Side-chain swaps in a minibinder against a DUF600 protein

The target was a DUF600 domain-containing protein from Rhodobacterales, or possibly one domain of it. Its site combined β-strands with neighbouring loops and helices.

Target sequence: MASINNLIQAIVDNEEEFANEWVSFSAIFGIDTKGRPESSNGYLYTHDDYIAIAPDFFAFEDDVAAYLKDIYGNDKLPIKMLVQFDRLSGRYKTEFEDKDDSRWRVRPADINGYIEELRPKFDQ

Starting 66-residue binder: MDLIDIIEDALDANEDIEDIASDIAEEAPGIRDVEIKPDEERGTLYVAIVVHDGDVAAWYFRYDDD

Predicted complex (target, then binder):
């Protein structure tokens, strides 16, 4: 089952910013104990710039839960998930955080600290 | 204190939108603007922050378990 492809498509389908030209995105989801997203933030990258996004996970929380079920089964769920996708290469990456609630948190005092750090960089 | 902690604490304290925005601004003196859009029917909150350098960040939160 290609549940990650379903999740990526759902993210793209449910954010109006993707209607414009874009290259890649990074989306971070906080995960509750039932595998549902409880928070989101991230960036949509264009050729020269970026747009801050907050994916509307209310529209696709079942796709998140399904993907996590495929990966973790009955094991303890992660508390955070990073989804990255590059439209030009078609490549994606997911990363999970099990313990550190501060990982990938954008602080008000340093909101620009992750913009370039999270820009997807896949081997071509 | 992180942004999510600020918001969750404010919601637990039954703060209104302007108080939540003030709490966020107190954490970061470089903040130029804070936009908060609640959706009480869904139990969600959208937050966007703009800093003086023009950088932007946005978050979407579920605060209602049901």

In the starting model, the binder's third strand paired with the backbone of target Glu38 and Ser40, while its amino-terminal region lay against target Arg105, Arg107 and Pro108. Every verdict on binding came from a computed assessment of a predicted structure, not from measurement. Each round modified the incumbent, the best design so far. Residues below belong to the binder unless assigned to the target.

1. With phenylalanine in place of Ala57 and proline in place of Phe61, predicted affinity fell. The original residues had rested on target Ile111 and Ser39, respectively, but the variant could not be placed reliably. Proline may have disrupted the pairing strand, or phenylalanine crowded its surroundings; the effects were not separable.

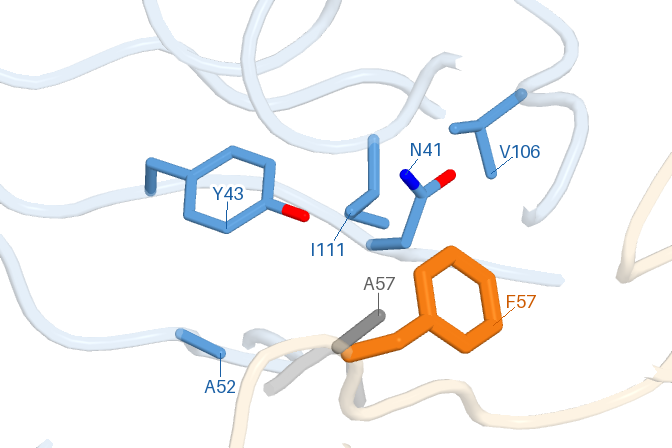
Phenylalanine (orange) in place of Ala57 (gray), with target residues including Tyr43, Val106 and Ile111 in blue. Dashes in these pictures mark polar contacts in a single prediction; a bond that most other predictions lack is treated as absent in the text.

2. Serine in place of Ile24 was predicted to be deleterious. This second-helix isoleucine had only grazed target Pro108, yet no dependable binding arrangement emerged without it. Its hydrophobic bulk may have supported the binder's own fold.

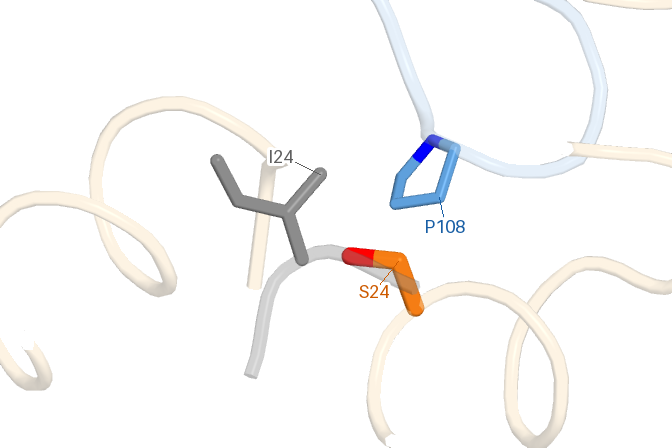
Serine in place of Ile24, with target Pro108.

3. Threonine in place of Asp2 left predicted binding unchanged, and the swap was not kept. This loop position lost its salt bridges to target Arg105 and Arg107, though it still touched the former. Possibly in compensation, Glu8 paired with target Arg105 and Leu3 gained a backbone hydrogen bond to target Val106.

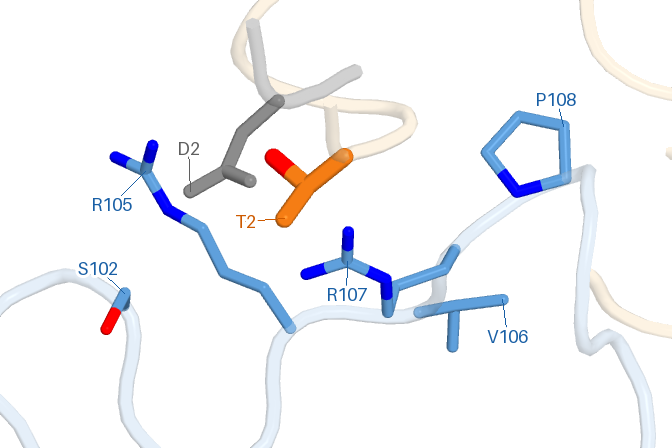
Threonine in place of Asp2, with target Arg105, Val106 and Arg107.

4. A variant with aspartate in place of Ala57 and isoleucine in place of Ala58 was expected to be a weaker binder. The aspartate hydrogen-bonded to target Tyr43, and the isoleucine reached target Ala54, which lost its contact with binder Tyr46. Holding a charge against hydrophobic target Ile111 may have been costly, although neither swap was tested alone.

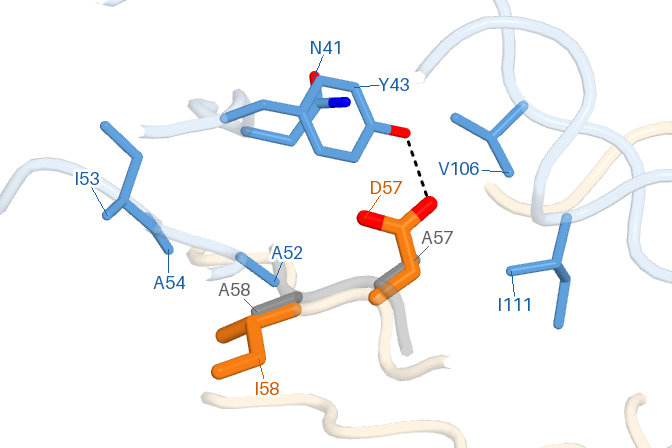
Aspartate in place of Ala57 and isoleucine in place of Ala58, with target Tyr43, Ala52, Ala54 and Ile111.

5. Glycine in place of Trp59 was predicted to be neutral, so the starting design remained the incumbent. The tryptophan had extended from the third strand onto target Asn41 and Val106, whereas glycine made only glancing contacts. Leu3 now met target Val106, perhaps offsetting the missing ring.

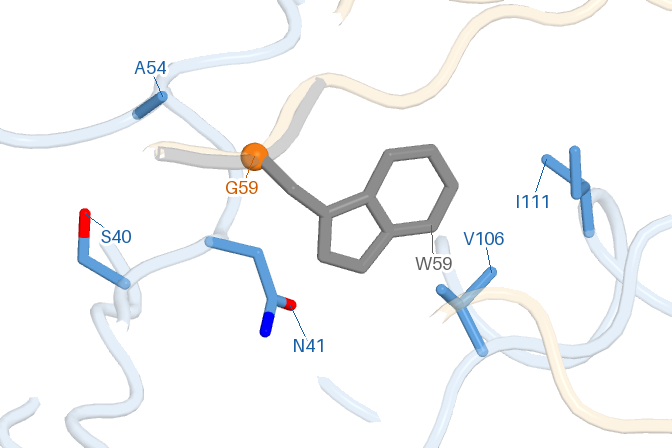
Glycine in place of Trp59, with target Ser40, Asn41 and Val106.

6. With valine in place of Ala57, predicted affinity rose, and the variant became the incumbent. Both side chains touched target Ile111, which now also met binder Ile31, although Asp55 lost its hydrogen bond to target Tyr50. Valine favours β-strands and probably filled this hydrophobic spot better.

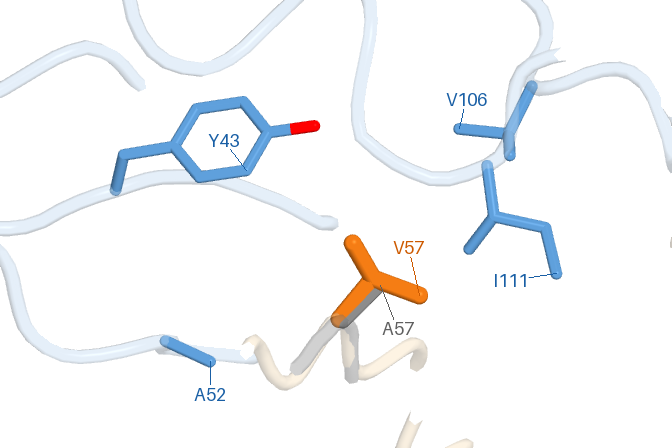
Valine in place of Ala57, with target Tyr43, Val106 and Ile111.

7. Tyrosine in place of Phe61 sharply reduced predicted binding. The phenylalanine had lain against target Ser39, and the variant yielded no trustworthy model of the complex. The added hydroxyl may have been hard to accommodate, but no contacts were available to show why.

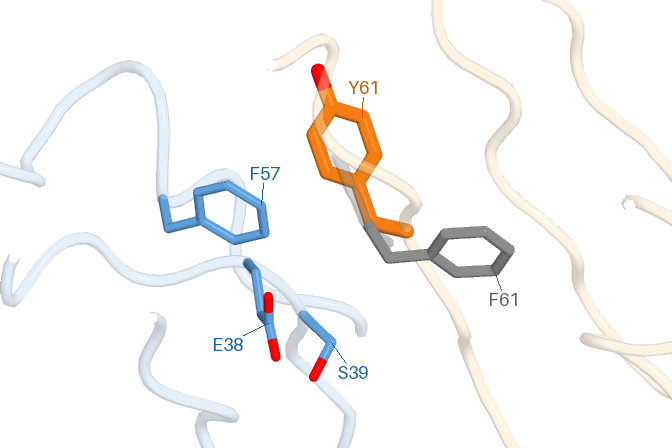
Tyrosine in place of Phe61, superimposed on the incumbent's pose, with target Glu38, Ser39 and Phe57.

8. Methionine in place of Ala58, together with aspartate in place of Tyr60, lowered predicted affinity. The methionine lay on target Ala52 and Ile53. Position 60 kept its backbone bond to target Ser40, but exchanged a hydrogen bond to target Asp56 for a close approach of two negative charges. Repulsion was a plausible cause, though the methionine may have contributed.

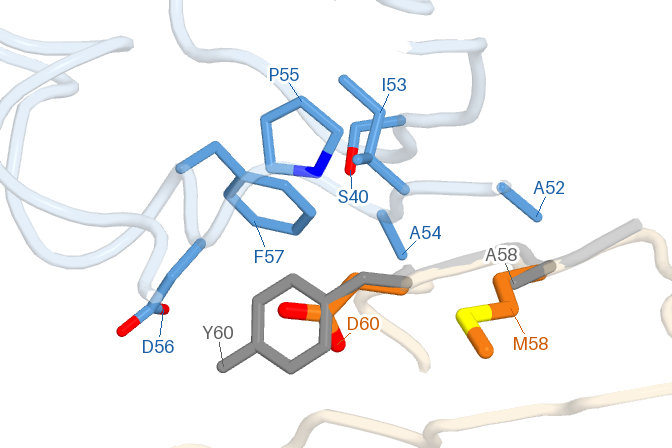
Methionine in place of Ala58 and aspartate in place of Tyr60, with target Ala52, Ile53, Asp56 and Phe57.

9. With lysine in place of Arg42 and glutamate in place of Asp55, predicted affinity was lower. The lysine preserved its loop's salt bridge to target Asp56 and contact with target Phe58. The glutamate still touched target Asn112, but lost the hydrogen bond to it and the packing against target Tyr50 and Ile115. The longer acid may have fitted poorly, but either swap could have been responsible.

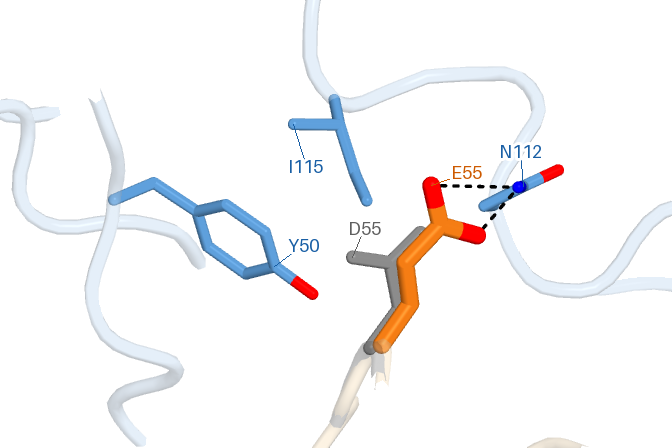
Glutamate in place of Asp55, with target Tyr50, Asn112 and Ile115.

10. Phenylalanine in place of Trp59 was predicted to be beneficial and was carried forward. The smaller ring retained contact with target Asn41 and Val106. Val57 now also reached target Val106, and Thr44 and Tyr60 met target Phe58, although Tyr60 lost its hydrogen bond to target Asp56. A compact aromatic may have let its neighbours settle more favourably.

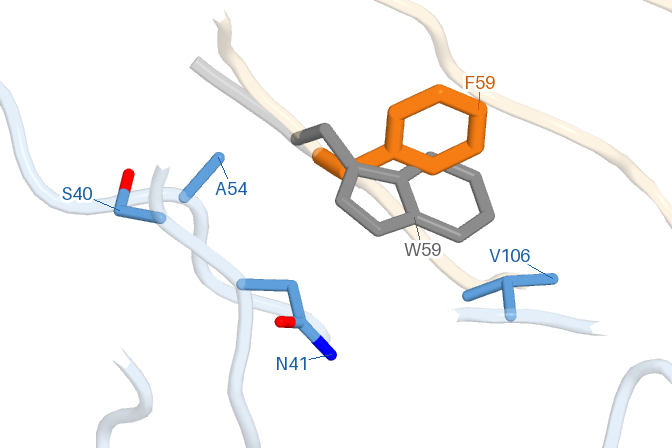
Phenylalanine in place of Trp59, with target Asn41 and Val106.

11. Glutamate in place of Gly30 and arginine in place of Tyr60 improved predicted binding, and both entered the incumbent. Where the loop glycine had made no lasting contact, glutamate lay against target Pro108 and Ala109. The arginine maintained strand pairing, hydrogen-bonded to the backbone of target Ala54 and rested on target Asp56 and Phe57. Its positive charge probably suited that acidic neighbour, but the gain could be credited only to the pair.

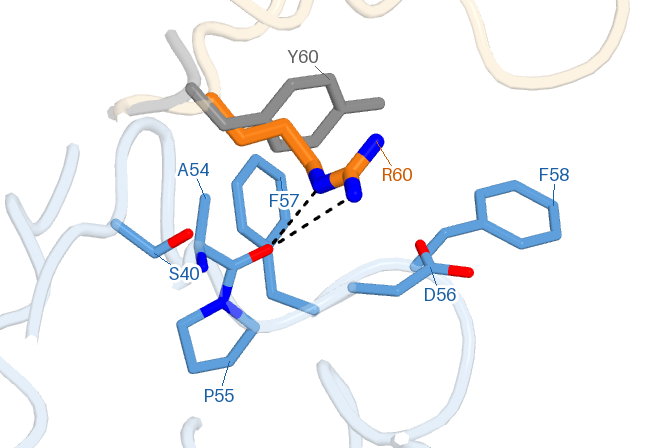
Arginine in place of Tyr60, with target Ser40, Ala54, Asp56 and Phe57.

12. With serine in place of Glu41, predicted affinity fell steeply. Neither loop residue consistently touched the target, so direct contacts did not explain the result. Elsewhere, Ile6 and Glu30 parted from target Pro108, and Leu3 from target Ile111, suggesting an indirect shift in the binder's seating.

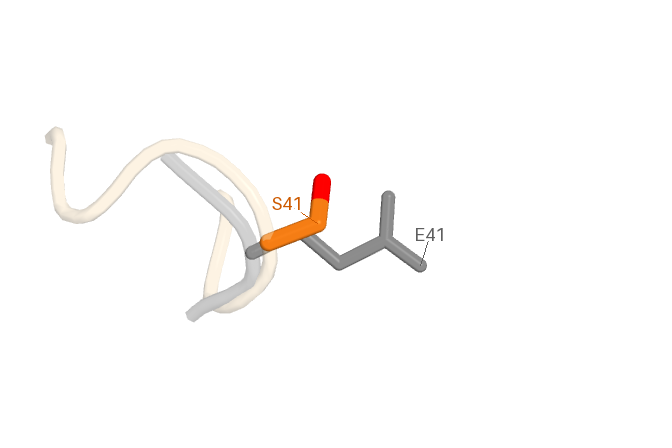
Serine in place of Glu41, with no target residue near enough to draw.

13. Asparagine in place of Glu35 gave what was expected to be a much weaker binder. This first-strand position also lacked steady target contacts before and after. Ile6 and Glu30 again left target Pro108, and Asp5 approached the like-charged target Asp101. How the swap produced these changes was unclear.

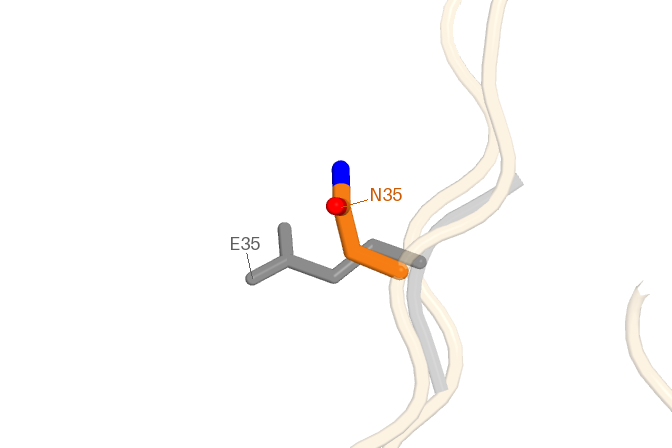
Asparagine in place of Glu35, with no target residue within drawing range.

14. Valine in place of Phe61 was predicted to be deleterious. The shorter side chain only brushed target Glu38 and Ser39, having lost the ring's packing on the latter, and Ile6 and Glu30 once more left target Pro108. Taken with the tyrosine result, this suggested a preference for a large, wholly nonpolar side chain.

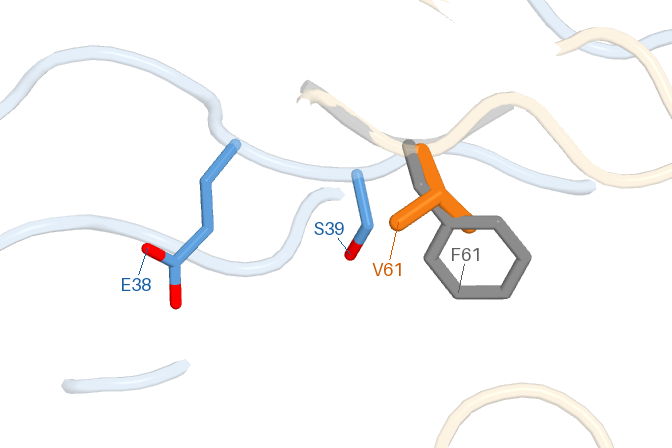
Valine in place of Phe61, with target Glu38 and Ser39.

15. With leucine in place of Phe59, predicted binding was reduced. Leucine still contacted target Asn41, but Leu3 lost its hold on target Pro108 and Ile111. Since glycine had earlier matched tryptophan, size alone could not account for this position; the particular shape of phenylalanine may have mattered.

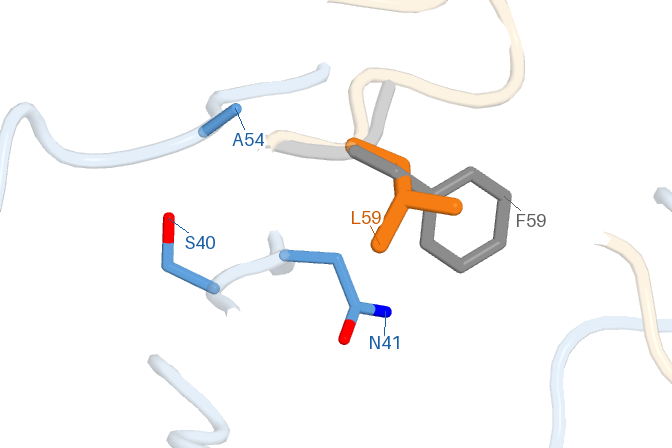
Leucine in place of Phe59, with target Ser40, Asn41 and Ala54.

16. Glycine in place of Asp55 left predicted affinity about the same, and the incumbent was retained. The aspartate had hydrogen-bonded to target Tyr50 and Asn112 and touched target Ile115, all of which glycine scarcely reached. Those bonds may have done little more than repay the cost of displacing water.

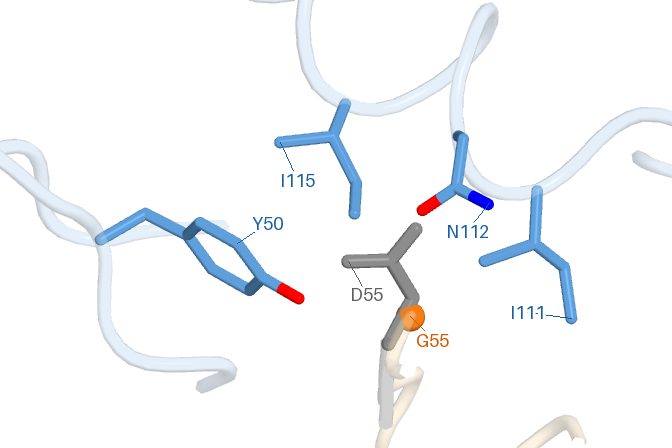
Glycine in place of Asp55, with target Tyr50, Asn112 and Ile115.

The best design overall came from round 11, carrying Glu30, Val57, Phe59 and Arg60. Its predicted affinity was far higher than that of the starting design, and its interface was modelled with confidence.

Final sequence: MDLIDIIEDALDANEDIEDIASDIAEEAPEIRDVEIKPDEERGTLYVAIVVHDGDVVAFRFRYDDD

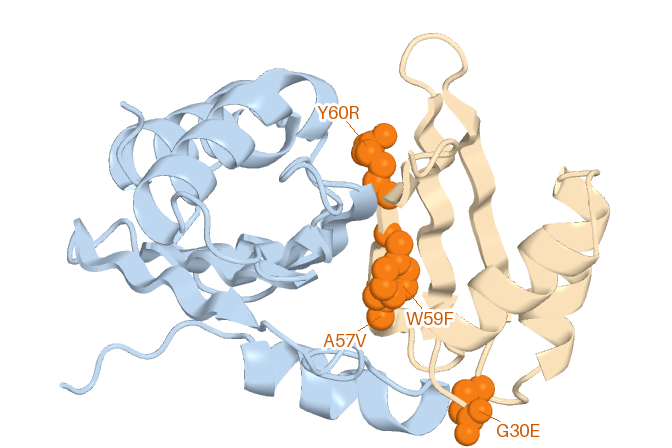
The final complex, with the target pale blue, the binder pale orange and side chains that differ from the start as orange spheres.

For this target, the predictions favoured a binder whose third strand paired with target Glu38 and Ser40. Along it, they preferred a modest hydrophobic side chain at position 57 against target Ile111, and phenylalanine at positions 59 and 61 against target Asn41 and Ser39. Arginine at 60, beside target Asp56, was favoured jointly with glutamate at 30. Arg42 and Arg62 supplied salt bridges to target Asp56 and Glu61, while Leu3, Ile6 and Glu30 covered target Pro108. The acids at positions 2 and 55 appeared individually dispensable.

The predictions discouraged tyrosine or valine at 61 and leucine at 59. Less certainly, because they came in paired swaps, they argued against acids at 57 or 60 and proline in the pairing strand. They also favoured keeping Ile24, Glu35 and Glu41, even though these residues made little or no contact with the target.